# Side-chain variants of a minibinder against a catfish fatty-acid binding protein

The starting design was a 94-residue minibinder that rested two helices against its target, a cytosolic fatty-acid binding protein domain from catfish (Siluroidei).

Starting design: SEEEEKRRLRRKLKRVIRRLQRLVNRFFEMEDRGEITSEELRRRYRRIVLRLYRIAMRIAKFGERSVEEIERSVRELEELVEEMRNLVREAERQ

Target: MDVFFGSWKFDKSENFDDYMKAIGVNDELISVANVVKPVITISQEEESVVITTQTVISKKEIRFQLGEEFEEKSIDGRSCKSVINLEGEKLVQVQKDESREITIVREIQDGKLITTLTCDEVTAVVTYEKV

Here is the predicted structure of the unmutated complex.
Amino acid sequence: MDVFFGSWKFDKSENFDDYMKAIGVNDELISVANVVKPVITISQEEESVVITTQTVISKKEIRFQLGEEFEEKSIDGRSCKSVINLEGEKLVQVQKDESREITIVREIQDGKLITTLTCDEVTAVVTYEKV
Amino acid sequence: SEEEEKRRLRRKLKRVIRRLQRLVNRFFEMEDRGEITSEELRRRYRRIVLRLYRIAMRIAKFGERSVEEIERSVRELEELVEEMRNLVREAERQ
């Protein structure tokens, strides 16, 4: 876990428009997503891991223990349940609701945070640099 | 026809959004290089992005069923483009 801790600023993304279409985000909201540049902060508070996603217009926080299901809202605003586990050197998150499963894999490569998001075989990659 | 005019306006809407995206990316690159030191410029940037978000949410929630609704969105976005262009120009002078 320690390699993930810190603040990570948005660098670039690949295929994010197609990923957002696959999860049902309309074109206009996709345009907003392309202009906001999030900063991800990953930290530990006691027994919990905290991931904060902050943009110029919003802030979202998730708080969890590895392996324990928690509730959150997905990027499109739907209520879902997530479990996050450390699988080798990767932080693997599965978000589920009644109709959809999204996989989010976080890993460190060359000092950068690489986040891979998959829904219905559509995959996006978002790269963040350490602040 | 009305449907043809709607399609034309939606294409214009996408072009205006792409112009805004390019300007936002230019401002972000300046911020990433540490060239934006003015909090006033950052506040203006935040306000522009928030207005864009509100327009997008309106479209997502209510759609755009008429030529007039699409035209309103285009006009509002063109205003954001001009505001963003001025912001970038001011930032470049610093």

Binder helix 2 covered a nonpolar patch formed by target helix residues L29, V32 and V35 and loop residues V56 and I57. Helix 1 also lay on target V35 and reached two target lysines, K37 and K9. All structures and binding outcomes described here were computed, not measured.

## 1. F28Q/R46K

F28Q/R46K was expected to leave the complex about as stable as that of the parent, the best design so far. Binder position 28 still lay against target K37, and lysine at 46 met target V56 as arginine had. The starting design remained the parent.

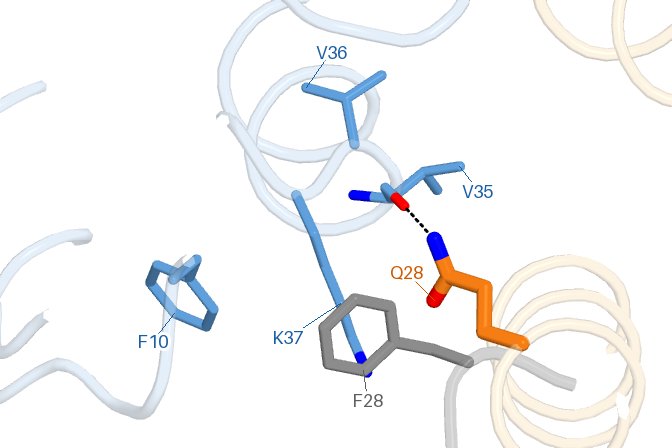
F28Q near target V35, V36 and K37, with the old side chain gray, the new one orange and target residues blue. Dashes in these pictures mark polar contacts in a single prediction; the discussion ignores those that don't recur across predictions.

## 2. L13E/Q21Y/F28D

This mutant was predicted to bind less tightly than the parent. Binder L13 had grazed target E28, Q21 had covered target V35, and F28 had met target K37. No reliable binding mode emerged, so the cause stayed unresolved.

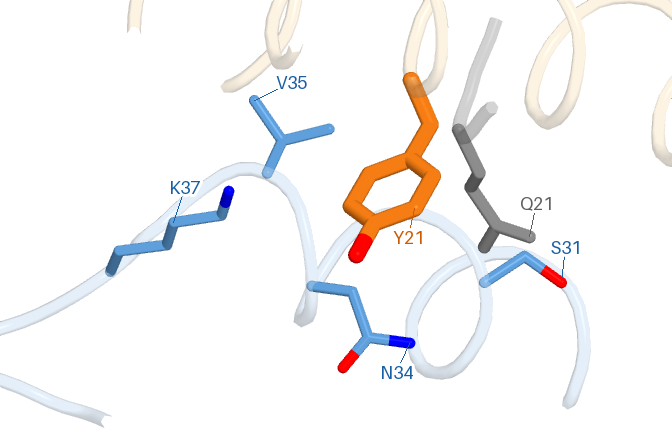
Q21Y beside target S31, N34, V35 and K37.

## 3. F28W/A56N/A60S

In this binder, F28W/A56N/A60S reduced predicted binding. Both alanines had sat against target L29, which polar replacements might suit poorly. However, the mutant could not be placed with confidence, and tryptophan may also have contributed.

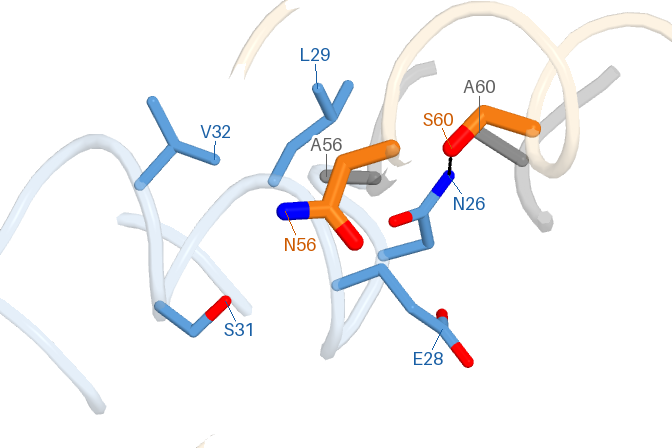
A56N and A60S near target N26, E28 and L29.

## 4. V24I/R42F

V24I/R42F appeared highly beneficial to modelled binding. Isoleucine kept the contact with target V35, while phenylalanine reached target V56 from a position that had lacked a steady partner. Elsewhere, binder Q21 gained packing against target S31, and binder N25 lost its hydrogen bond to target K37. Added nonpolar contact plausibly outweighed that loss, though neither change was tested alone. This mutant became the parent.

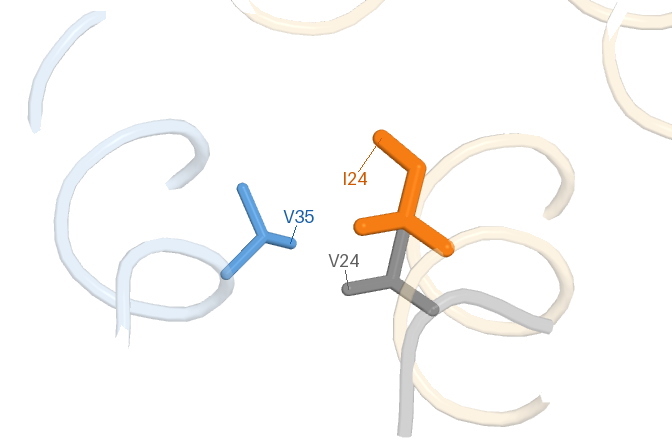
V24I beside target V35.

## 5. Q21E/F28Q/R46K

These changes were expected to make little difference to the complex. Binder E21 preserved the packing of glutamine and hydrogen-bonded to target S31, whose backbone glutamine had engaged. Binder Q28 exchanged aromatic packing for hydrogen bonds to target K37 and the V35 backbone, apparently an even trade. The parent was retained.

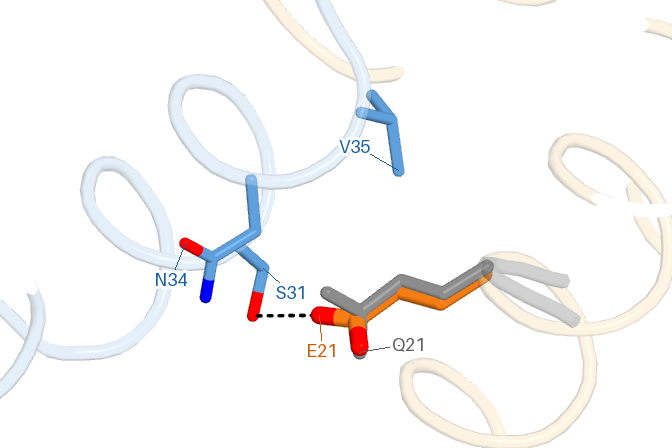
Q21E beside target S31, N34 and V35.

## 6. R46K/A56L

The R46K/A56L mutant was predicted to bind far less tightly than the parent. Binder position 56 kept target E28 but traded L29 for V32, and binder F42 and Y45 lost target V56. Since R46K had been tolerated in mutants 1 and 5, the likelier cause was leucine forcing apart a close fit.

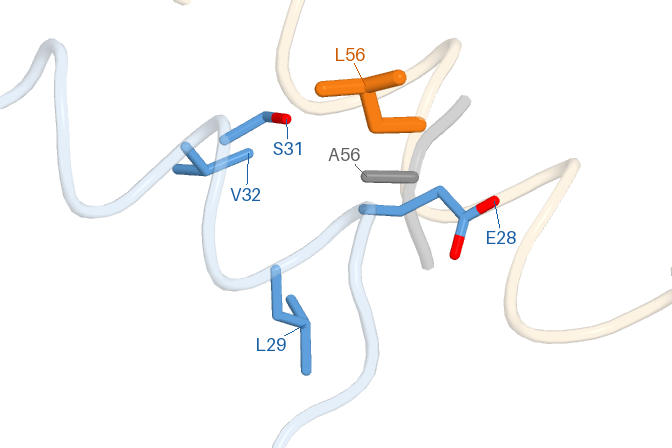
A56L among target E28, L29, S31 and V32.

## 7. L13A/F42Y/Y45R

Here, L13A/F42Y/Y45R sharply reduced computed binding. Binder F42 and Y45 had both rested on target V56, whereas Y42 made no steady contact and R45 only brushed it. Binder A13 lacked a partner, and V49 lost target I57. Uncovering the nonpolar loop probably contributed.

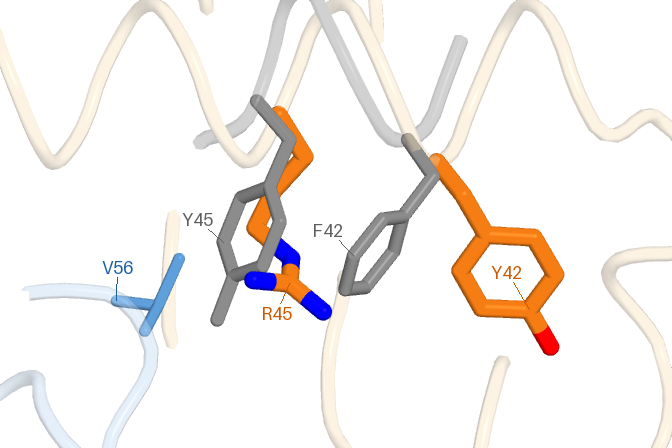
Y45R and F42Y near target V56.

## 8. F28D/A60I

F28D/A60I appeared severely detrimental to predicted binding, and no dependable complex was obtained. Aspartate removed the ring beside target K37, while branched isoleucine may have been too bulky beside target L29. Their effects could not be separated.

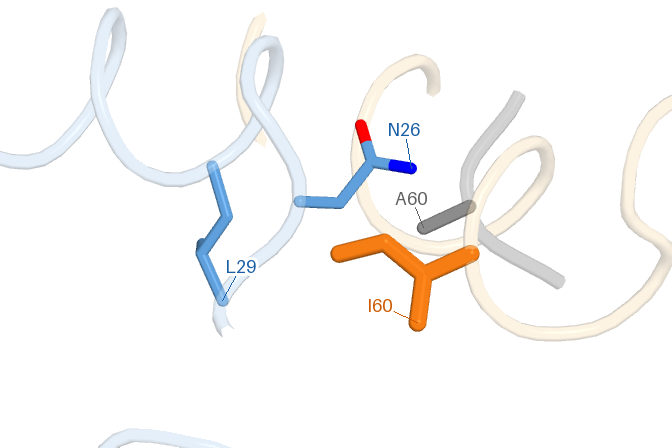
A60I beside target N26 and L29.

## 9. N25L/F28M/R46M

N25L/F28M/R46M was expected to weaken the complex greatly. Binder N25 had only skimmed target N34, V35 and K37, while F28 had met target K37 and R46 target V56. The mutant's placement was uncertain, so contacts offered no explanation.

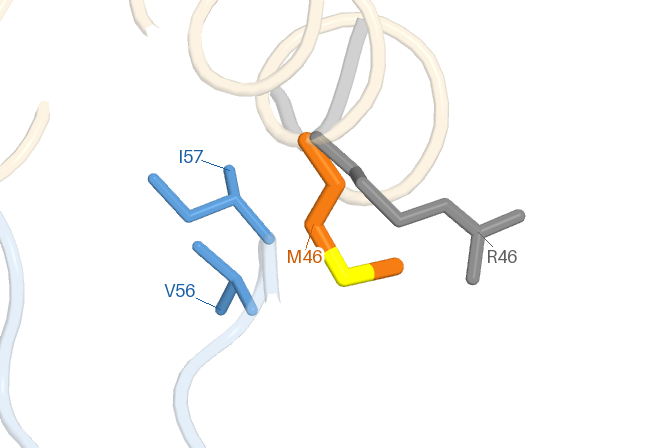
R46M near target V56 and I57.

## 10. D32E/R46K/L52F

This mutant was predicted to bind far more tightly than the parent. Binder E32 kept the salt bridge to target K9, and K46 stayed on target V56. Where binder L52 had touched only target V32, phenylalanine spanned S31, V32 and V35. The broader ring was the likeliest source of the gain, although it was not tested alone. All three changes passed into the new parent.

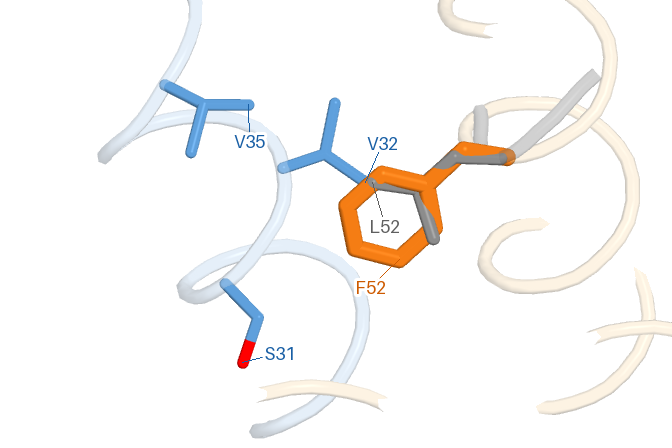
L52F beside target S31, V32 and V35.

## 11. K46Y/F52Y

In this background, K46Y/F52Y greatly reduced predicted binding. Yet binder Y46 added a contact with target I57, and Y52 added a hydrogen bond to target S31, against which binder Q21 no longer packed. The contacts did not readily explain so large a loss, though burying a hydroxyl can cost more than its hydrogen bond returns.

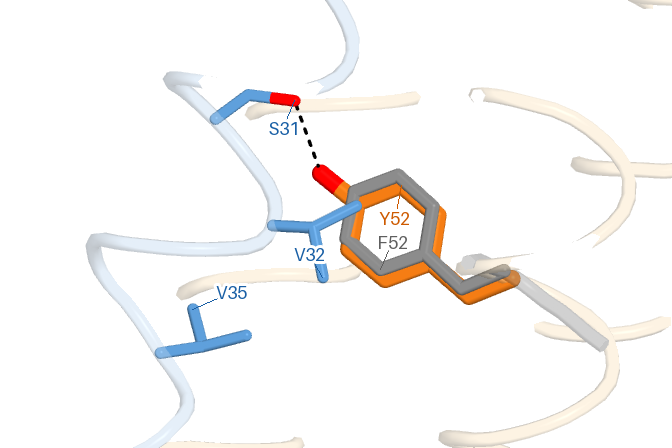
F52Y beside target S31, V32 and V35.

## 12. F42W/I59Q

F42W/I59Q appeared detrimental to modelled binding. Tryptophan, although larger than phenylalanine, scarcely reached target V56. Glutamine still met target E28 but offered less nonpolar surface than isoleucine. Either change could have been responsible.

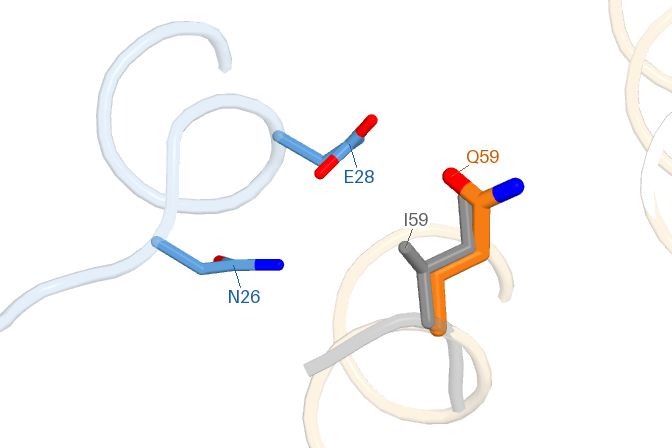
I59Q near target N26 and E28.

## 13. Q21Y/Y53I

Q21Y/Y53I was expected to destabilize the complex severely, and it gave no trustworthy arrangement. Binder Q21 had hydrogen-bonded to the target S31 backbone, and Y53 had bridged target L29, V32 and I57. A rigid ring at 21 and a shorter side chain at 53 may have been unable to fill these roles.

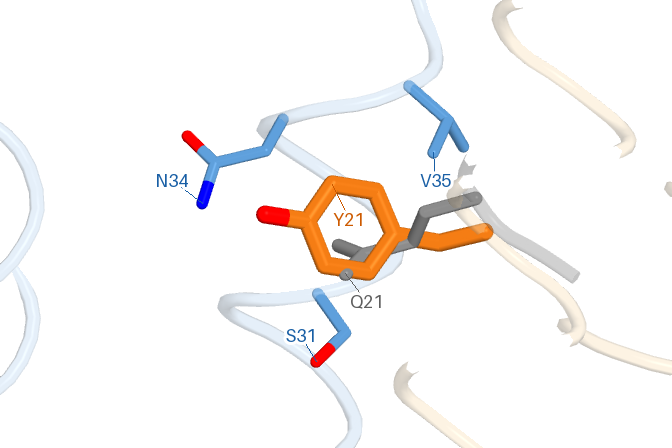
Q21Y beside target S31, N34 and V35.

## 14. F42K/F52W

The F42K/F52W mutant was predicted to bind less tightly than the parent. Lysine gave up the contact with target V56. Tryptophan retained the partners of F52, but binder Q21 lost packing on target S31 and Y53 lost target V32, suggesting that the larger ring disturbed its neighbours.

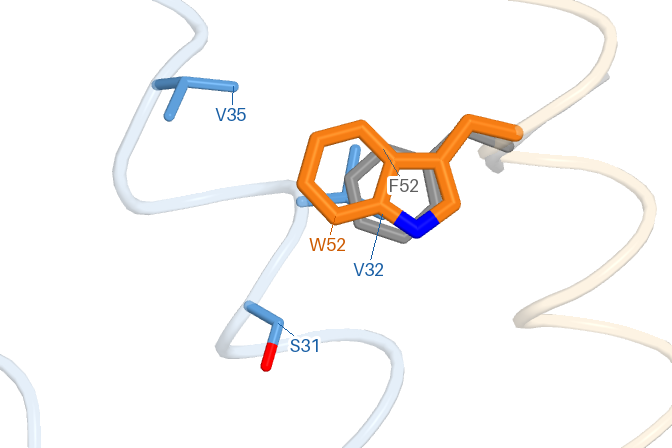
F52W beside target S31, V32 and V35.

## 15. Q21F/E32M

In this binder, Q21F/E32M markedly reduced computed binding, leaving no well-defined complex. Phenylalanine could not supply the hydrogen bond to the target S31 backbone, nor methionine the salt bridge to target K9. Losing either polar link may have mattered.

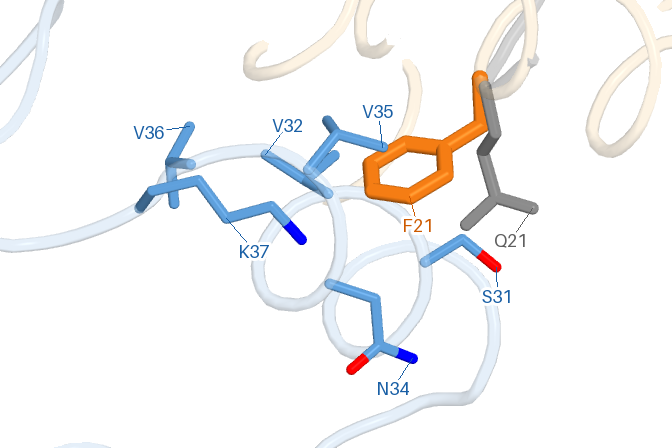
Q21F, laid onto the parent's pose, near target S31, N34 and V35.

## 16. E32D/F62Y

E32D/F62Y appeared inconsequential for predicted binding. Aspartate maintained the salt bridge to target K9, and binder position 62 had no steady partner with either ring. Both acids thus seemed adequate, pointing further to L52F as the main contributor in mutant 10. The parent was retained.

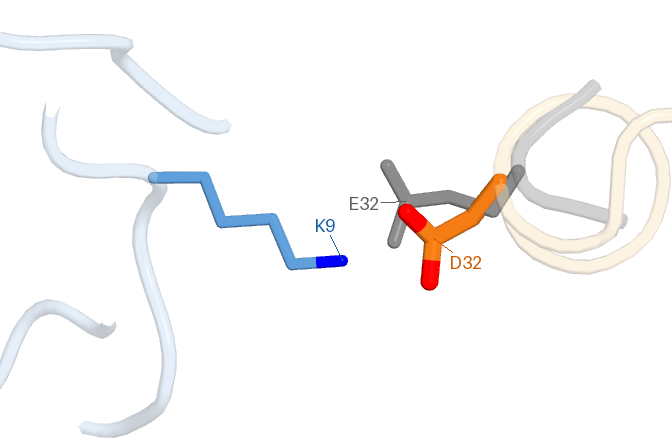
E32D beside target K9.

## 17. I17W/I24V/N25W

I17W/I24V/N25W was expected to weaken the complex greatly. Both tryptophans turned glancing contacts into packing: W17 met target E28 and S31, hydrogen-bonding to the latter, and W25 met target V35 and K37. Binder V24 stayed on target V35. However, binder F52 lost target S31 and V35, and A56 lost target L29, suggesting that bulk on helix 1 unseated helix 2.

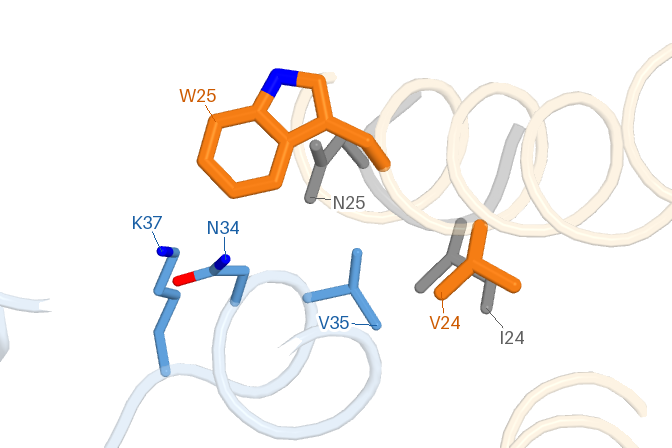
N25W and I24V near target N34, V35 and K37.

## Final design and target preferences

Mutant 10 was the best overall. It carried V24I/D32E/R42F/R46K/L52F relative to the start, with far better predicted binding and a confidently modelled interface.

Final design: SEEEEKRRLRRKLKRVIRRLQRLINRFFEMEERGEITSEELFRRYKRIVLRFYRIAMRIAKFGERSVEEIERSVRELEELVEEMRNLVREAERQ

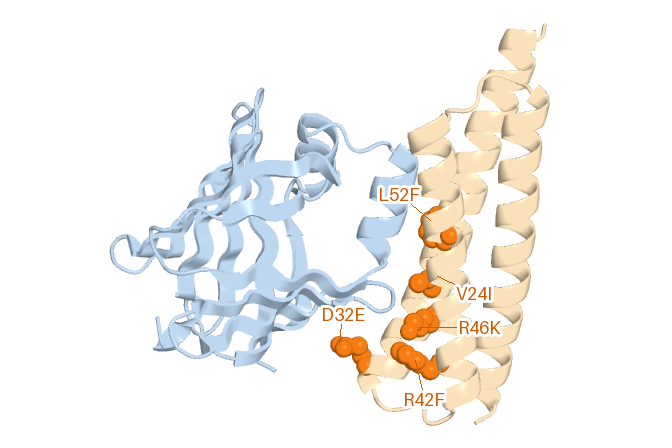
The final complex, with the target pale blue, the binder pale orange and side chains that differ from the start as orange spheres.

The predictions favored close nonpolar coverage of two target surfaces. On the target helix bearing L29, V32 and V35, the best binder placed isoleucine at 24, phenylalanine at 52, tyrosine at 53 and methionine at 57, with small alanines at 56 and 60. On the target's V56–I57 loop, it placed aromatic F42 and Y45 alongside aliphatic V49 and L50.

Around this core, the predictions favored a hydrogen-bonding glutamine or glutamate at binder position 21 for target S31, and either acid at 32 for target K9. They accepted phenylalanine or glutamine at binder position 28, and arginine or lysine at 46.

They disfavored mutants with larger residues at binder positions 56 or 60, aromatic rings at 21, aspartate at 28, bulky hydrophobic residues at 25, or the tested replacements for phenylalanine at 42 and 52. Because every mutant combined several changes, these preferences remained inferences. Added contacts did not improve predicted binding when established packing was lost elsewhere.